Mutating an antibody against a YCII-related protein

The target is a YCII-related domain-containing protein from Actinoplanes.

Target sequence: MYLMISTYRAPLEQVDEARTAHLAFVDELQRAGVLVSAGRQDPPVGGILLLDVESEARAHELLADDPYVRQGLADYAATGWLPTRGVLADWKSPTA

Starting antibody Fv, numbered sequentially along each chain: VH: EVQLVESGGGLIQPGGSLRLSCAASGLTVSNYRMSWVRQAPGKGLEWVSVIDLLGNTNYADSVKGRFTISRDNSKNTLYLQMNSLRAEDTAVYYCARLGFTDSSWGQGTLVTVSS VL: DIQMTQSPSSLSASVGDRVTITCQASQDVEILLNWYQQKPGKAPKLLIYDAKKLQTGVPSRFSGSGSGTDFTFTISSLQPEDIATYYCQQLKEIPLTFGQGTRLEIK

This is the structural model for those sequences.
Amino acid sequence: MYLMISTYRAPLEQVDEARTAHLAFVDELQRAGVLVSAGRQDPPVGGILLLDVESEARAHELLADDPYVRQGLADYAATGWLPTRGVLADWKSPTA
Amino acid sequence: EVQLVESGGGLIQPGGSLRLSCAASGLTVSNYRMSWVRQAPGKGLEWVSVIDLLGNTNYADSVKGRFTISRDNSKNTLYLQMNSLRAEDTAVYYCARLGFTDSSWGQGTLVTVSS
Amino acid sequence: DIQMTQSPSSLSASVGDRVTITCQASQDVEILLNWYQQKPGKAPKLLIYDAKKLQTGVPSRFSGSGSGTDFTFTISSLQPEDIATYYCQQLKEIPLTFGQGTRLEIK
Repeated sequence: MYLMISTYRAPLEQVDEARTAHLAFVDELQRAGVLVSAGRQDPPVGGILLLDVESEARAHELLADDPYVRQGLADYAATGWLPTRGVLADWKSPTA
Repeated sequence: EVQLVESGGGLIQPGGSLRLSCAASGLTVSNYRMSWVRQAPGKGLEWVSVIDLLGNTNYADSVKGRFTISRDNSKNTLYLQMNSLRAEDTAVYYCARLGFTDSSWGQGTLVTVSS
Repeated sequence: DIQMTQSPSSLSASVGDRVTITCQASQDVEILLNWYQQKPGKAPKLLIYDAKKLQTGVPSRFSGSGSGTDFTFTISSLQPEDIATYYCQQLKEIPLTFGQGTRLEIK
């Protein structure tokens, strides 16, 4: 799994002008079966997406189409993560 | 630079089958939700089908059960298998990436279904 | 499915005129609506995304407005090169449906 943490590169008001399209993109990832969880950071300085993909490169490639990235409003950083405890320890891809 | 190049169009009789191809360069087809869009002569754009990031597919009701979208990631190519063709399937078929903030389109390939 | 109803189906206007095209969605699409220009023999070209945002390289005479179900596309001062057919498209849900198109001609 890859923990994809975004940092906003514009004021929140400007980021929020693209939020509807961003959430539609996130819904697409969820329907496709690659999204484990998503949310906005608190305080709202970025977002967090947990992706079930094979590599960090794949995660960045899929998120390159995010409206926030396309419009220069956010950048993602990746951290590889292997759940060993909690509700995600037994995560199974919905498309498997 | 993104290029999408459709091929495989032609004249076919009703009830026939045809396979369209879309060779992509400058984008990786498995990274995007990829669509086929068609346009009958003198008519508007009609969305036909989509394949998503993990290969899940969806179809317009007018083609469901007759058309199959697929891709070959090793060739970076999108396909549309069209079976049981009807006169109303006559159209230019476009391969497209229909993004939220931009789009990429091929030049189209003409399919004519006529006796 | 979400039906997109575009009007008028055709339109004639003079160079310099203000042109308005409307698009109505059968369900709320929020701002997830794109406008395309298609010239004869060519693939469609995206002009406006998110209902109102201008794509890079598109002249400022083009604009869009609306949200929810009712959308408007405007050319503030029609130019000869704007002869084309214009389409709206919703991106709220699959199928990603288009309006029927508006054919624009110069008189």

All structures and effects described here are computed rather than measured, and may not reflect real binding.

The first variant, light-chain Glu30Lys, is computed to bind far more weakly than the starting design. Glu30, in CDR-L1, rests against the target's Thr20, and with lysine there the antibody has no reliable modelled placement. Charge reversal may be responsible, though that contact alone doesn't explain so large a drop.

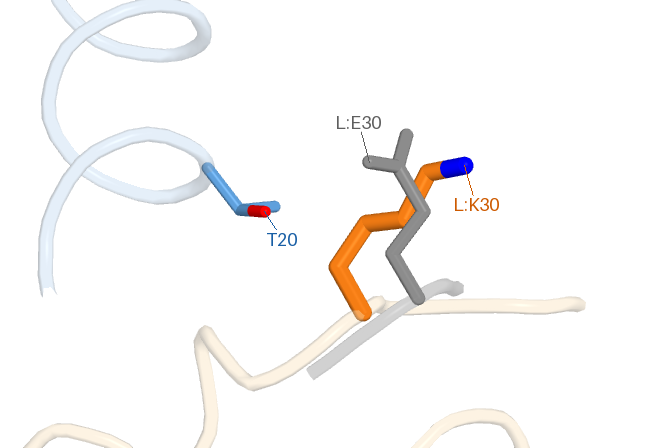
Light-chain Glu30Lys near the target's Thr20, with the old side chain gray, the new one orange and target residues blue. In every panel, a dashed line is a polar contact in that particular model; some don't hold up in repeat predictions, and the text doesn't count them.

Swapping in heavy-chain Tyr32His is predicted to make the antibody a stronger binder. In CDR-H1, tyrosine simply lies against the target's Asp65, whereas histidine hydrogen-bonds to it, a natural pairing of ring nitrogen and carboxylate. A potentially repulsive approach between heavy-chain Asp102 and Asp65 also disappears. This variant becomes the parent sequence.

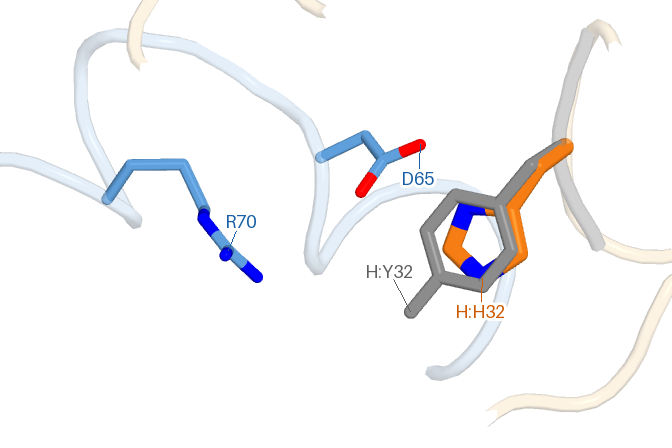
Heavy-chain Tyr32His with the target's Asp65 and Arg70.

Against the parent sequence, light-chain Glu30Ser is expected to bind worse. The short serine hardly reaches the target's Thr20. Since lysine also fares badly here, glutamate's combination of length and negative charge may be what counts.

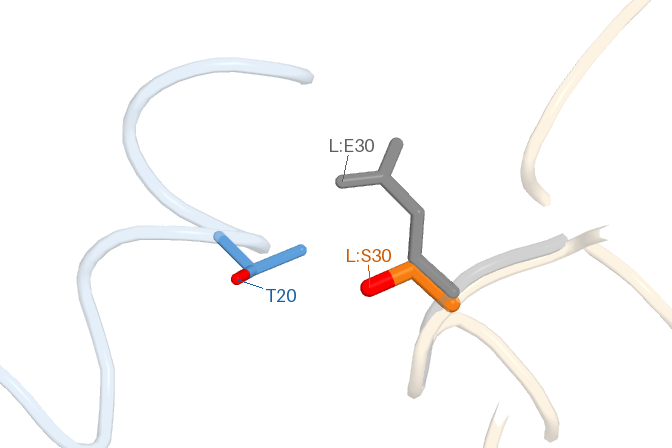
Light-chain Glu30Ser beside the target's Thr20.

For heavy-chain Leu54Phe, the computed result is weaker binding. This CDR-H2 leucine sits on the target's Ala32, Gly33 and Val34, while phenylalanine trades Gly33 for Leu62. Its neighbors suffer: heavy-chain Asp52 leaves Ala32, and Leu53 loses its backbone hydrogen bond to the target's Arg58. The bulky ring probably nudges the loop out of place.

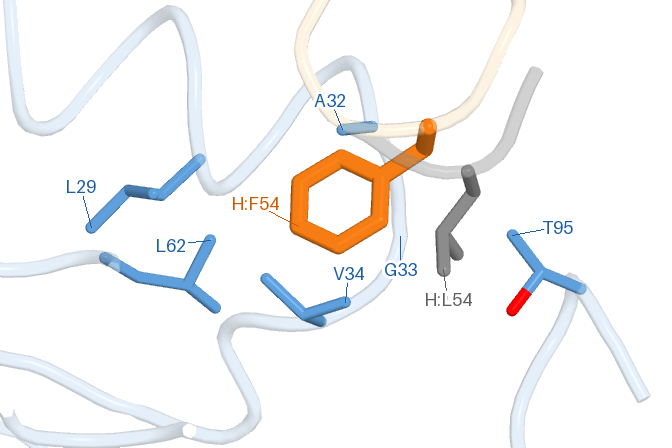
Heavy-chain Leu54Phe among the target's Leu29, Ala32, Gly33, Val34, Leu62 and Thr95.

Introducing light-chain Asp50His should leave a weaker binder, according to the prediction. The CDR-L2 aspartate only grazes the target's Glu17, Ala21 and Gln71. Histidine settles against Ala21, but light-chain Tyr49 loses Gln71, and light-chain Lys53 loses its packing and hydrogen bond with Glu17. The new contact seems to cost more than it brings.

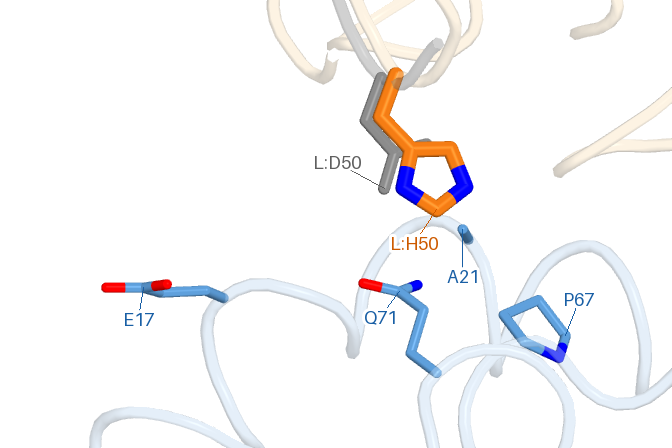
Light-chain Asp50His with the target's Glu17, Ala21, Pro67 and Gln71.

Compared with the parent sequence, light-chain Tyr49Met also binds worse in the model. Tyr49 is a framework residue, yet it leans on the target's Gln71. The flexible methionine finds no lasting contact, while heavy-chain Thr101 stops packing against Gln71 and light-chain Lys53 against Glu17. The ring may help organize this corner.

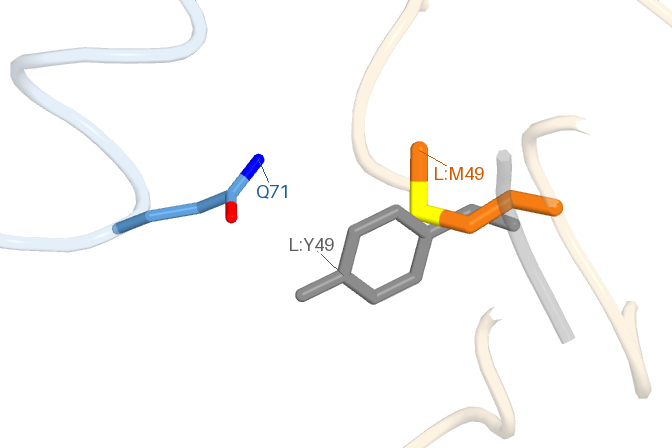
Light-chain Tyr49Met near the target's Gln71.

Heavy-chain Thr101Lys gives much weaker computed binding. Thr101, in CDR-H3, nestles against the target's Arg70 and Gln71, and the lysine variant cannot be placed on the target with confidence. A long, positive side chain next to an arginine plausibly brings both crowding and repulsion.

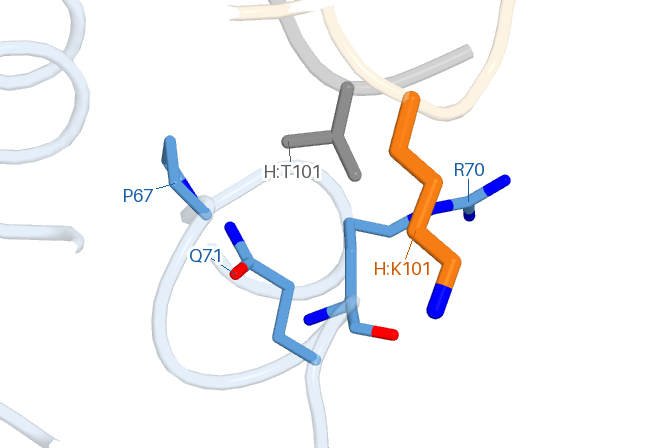
Heavy-chain Thr101Lys, overlaid on the parent sequence's modelled complex, with the target's Pro67, Arg70 and Gln71.

With light-chain Tyr49Leu swapped in, the antibody is predicted to be a far weaker binder. Like methionine, leucine fails to hold the target's Gln71, and the same neighboring contacts go, although heavy-chain Thr101 gains a hydrogen bond to Arg70. Greasy character alone apparently cannot replace the ring. Why leucine costs more than methionine is unclear from the contacts.

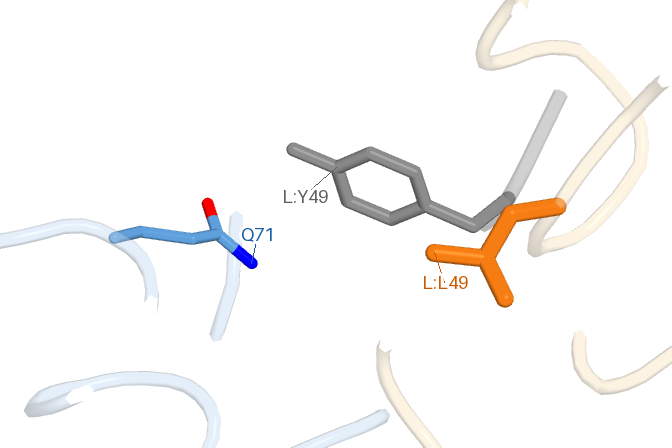
Light-chain Tyr49Leu near the target's Gln71.

Relative to the parent sequence, heavy-chain Leu53Ile is expected to bind better. Isoleucine keeps this CDR-H2 position's packing against the target's Ala32 and Leu62, keeps the backbone hydrogen bond to Arg58, and adds Val34. Branching closer to the backbone seems to suit this hydrophobic patch. The mutation joins His32 in the parent sequence.

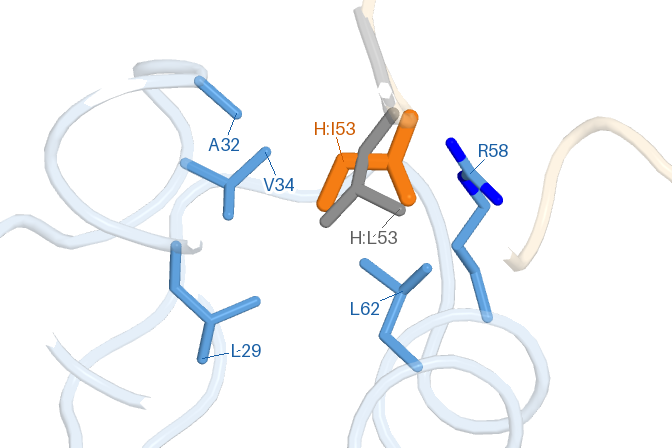
Heavy-chain Leu53Ile among the target's Leu29, Ala32, Val34, Arg58 and Leu62.

Computed binding for light-chain Ile31Tyr is essentially unaltered. The CDR-L1 isoleucine lies against the target's Thr20, which tyrosine only brushes, so this contact probably contributes little. Ile31 stays.

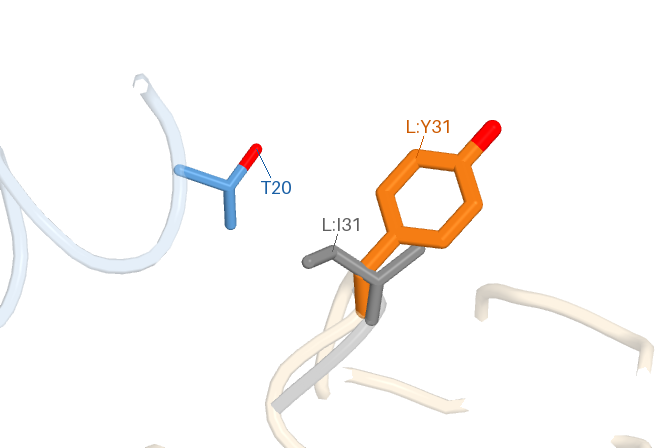
Light-chain Ile31Tyr beside the target's Thr20.

Putting in light-chain Tyr49His leaves an about equally good binder in the prediction. Histidine makes only a glancing contact with the target's Gln71, but the neighboring contacts lost with methionine and leucine survive. That suggests a flat aromatic ring matters more here than close packing on Gln71. The parent sequence keeps tyrosine.

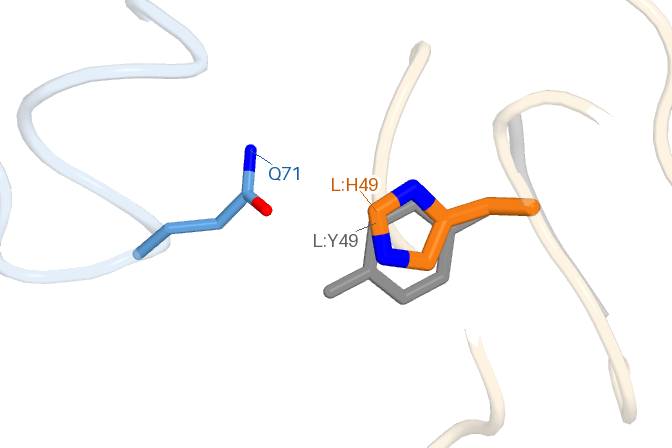
Light-chain Tyr49His near the target's Gln71.

Versus the parent sequence, heavy-chain Leu54Thr is modelled to bind better. Leucine at this point spreads over the target's Ala32, Gly33, Val34 and Thr95. Threonine packs against Ala32 alone and hydrogen-bonds to its backbone, as heavy-chain Asn56 gives up its own bond there. Heavy-chain Ile53 also leaves Val34, and Thr101 shifts from the target's Pro67 to Arg70. Taken with the phenylalanine result, this suggests that a compact, well-placed hydrogen-bonding group is worth more here than bulk. Thr54 is carried forward.

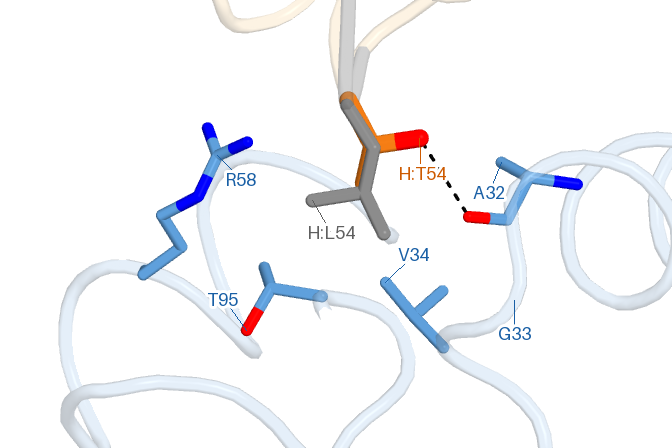
Heavy-chain Leu54Thr with the target's Ala32, Gly33, Val34, Arg58 and Thr95.

The computed effect of light-chain Lys53Tyr is weaker binding. This CDR-L2 lysine lies along the target's Glu17 and hydrogen-bonds to both its backbone and Gln71. Tyrosine makes neither bond and scarcely meets Glu17. CDR-H3 loosens too, with heavy-chain Phe100 leaving Pro67 and Thr101 no longer packing against Arg70 or Gln71. A stiff ring seems unable to bridge two sites as the flexible amine does.

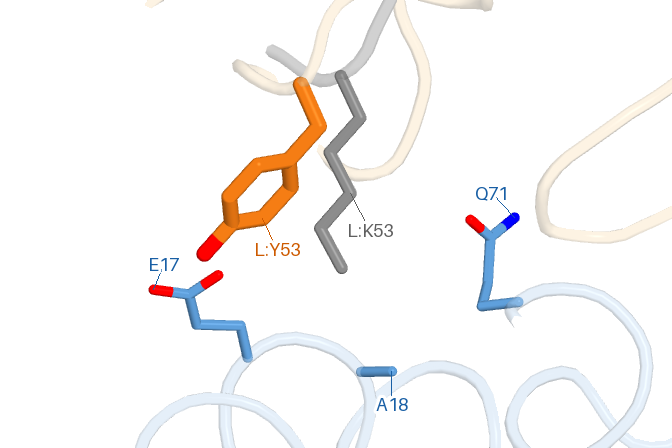
Light-chain Lys53Tyr with the target's Glu17, Ala18 and Gln71.

Swapping tyrosine back in, with heavy-chain His32Tyr, is predicted to leave the binder about as good. The hydrogen bond to the target's Asp65 goes, while the packing remains. Histidine's earlier advantage may therefore depend on the surrounding sequence, and that bond is not essential. His32 is retained.

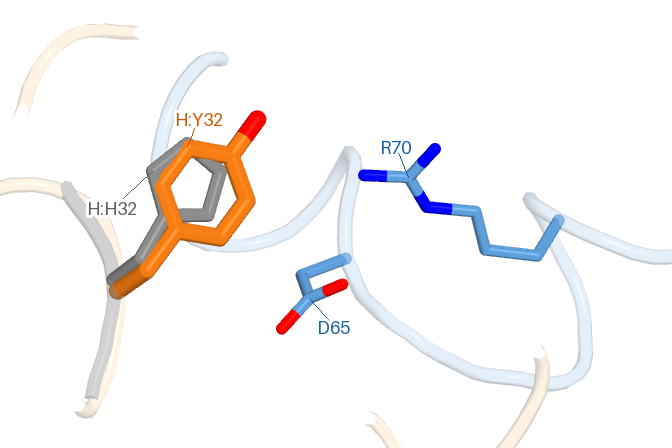
Heavy-chain His32Tyr with the target's Asp65 and Arg70.

Next to the parent sequence, heavy-chain Arg33Lys is expected to bind about equally well. In CDR-H1, either residue lies against the target's Glu28 and forms a salt bridge with it, so a positive charge on a long arm appears sufficient. Heavy-chain Asp52 slips off the target's Ala32 at no evident cost. Arg33 stays.

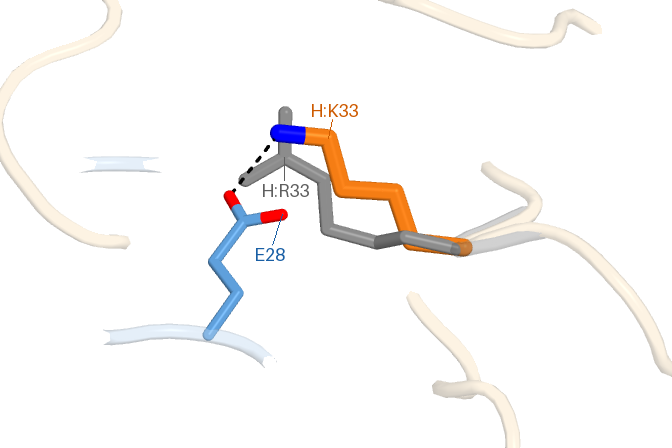
Heavy-chain Arg33Lys beside the target's Glu28.

The best design overall carries heavy-chain Tyr32His, Leu53Ile and Leu54Thr, with the light chain unchanged. It has a confidently modelled interface and is predicted to bind far better than the starting antibody.

Final sequence: VH: EVQLVESGGGLIQPGGSLRLSCAASGLTVSNHRMSWVRQAPGKGLEWVSVIDITGNTNYADSVKGRFTISRDNSKNTLYLQMNSLRAEDTAVYYCARLGFTDSSWGQGTLVTVSS VL: DIQMTQSPSSLSASVGDRVTITCQASQDVEILLNWYQQKPGKAPKLLIYDAKKLQTGVPSRFSGSGSGTDFTFTISSLQPEDIATYYCQQLKEIPLTFGQGTRLEIK

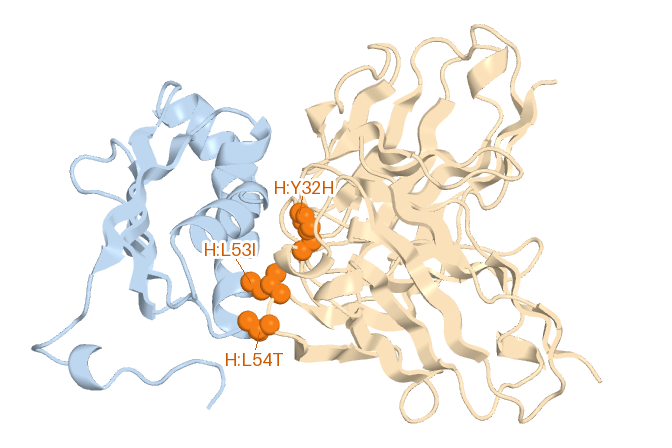
The final complex, with the target pale blue, the antibody pale orange and the side chains that differ from the start as orange spheres.

So what does this largely helical surface want? On the heavy chain, the predictions favor isoleucine at 53 against the target's Ala32 and Leu62, and a small hydrogen-bonding threonine at 54 for the Ala32 backbone. They accept arginine or lysine at 33 opposite Glu28, and histidine or tyrosine at 32 against Asp65. Threonine suits position 101, beside Arg70 and Gln71.

Several heavy-chain contacts persist but go untested by mutation. Phe100 covers the target's Ala24, Phe25 and Pro67, Arg97 and Asp102 form salt bridges with Asp65 and Arg70 respectively, and Ser30 and Asn31 hydrogen-bond to Arg58.

On the light chain, the predictions favor glutamate at 30 by the target's Thr20, an aromatic ring at 49 near Gln71, aspartate at 50, and lysine at 53 linking Glu17 and Gln71, while position 31 tolerates either isoleucine or tyrosine. They disfavor lysine or serine at 30, aliphatic replacements at 49, histidine at 50 and tyrosine at 53, along with lysine at heavy-chain 101 and a bulky ring at heavy-chain 54.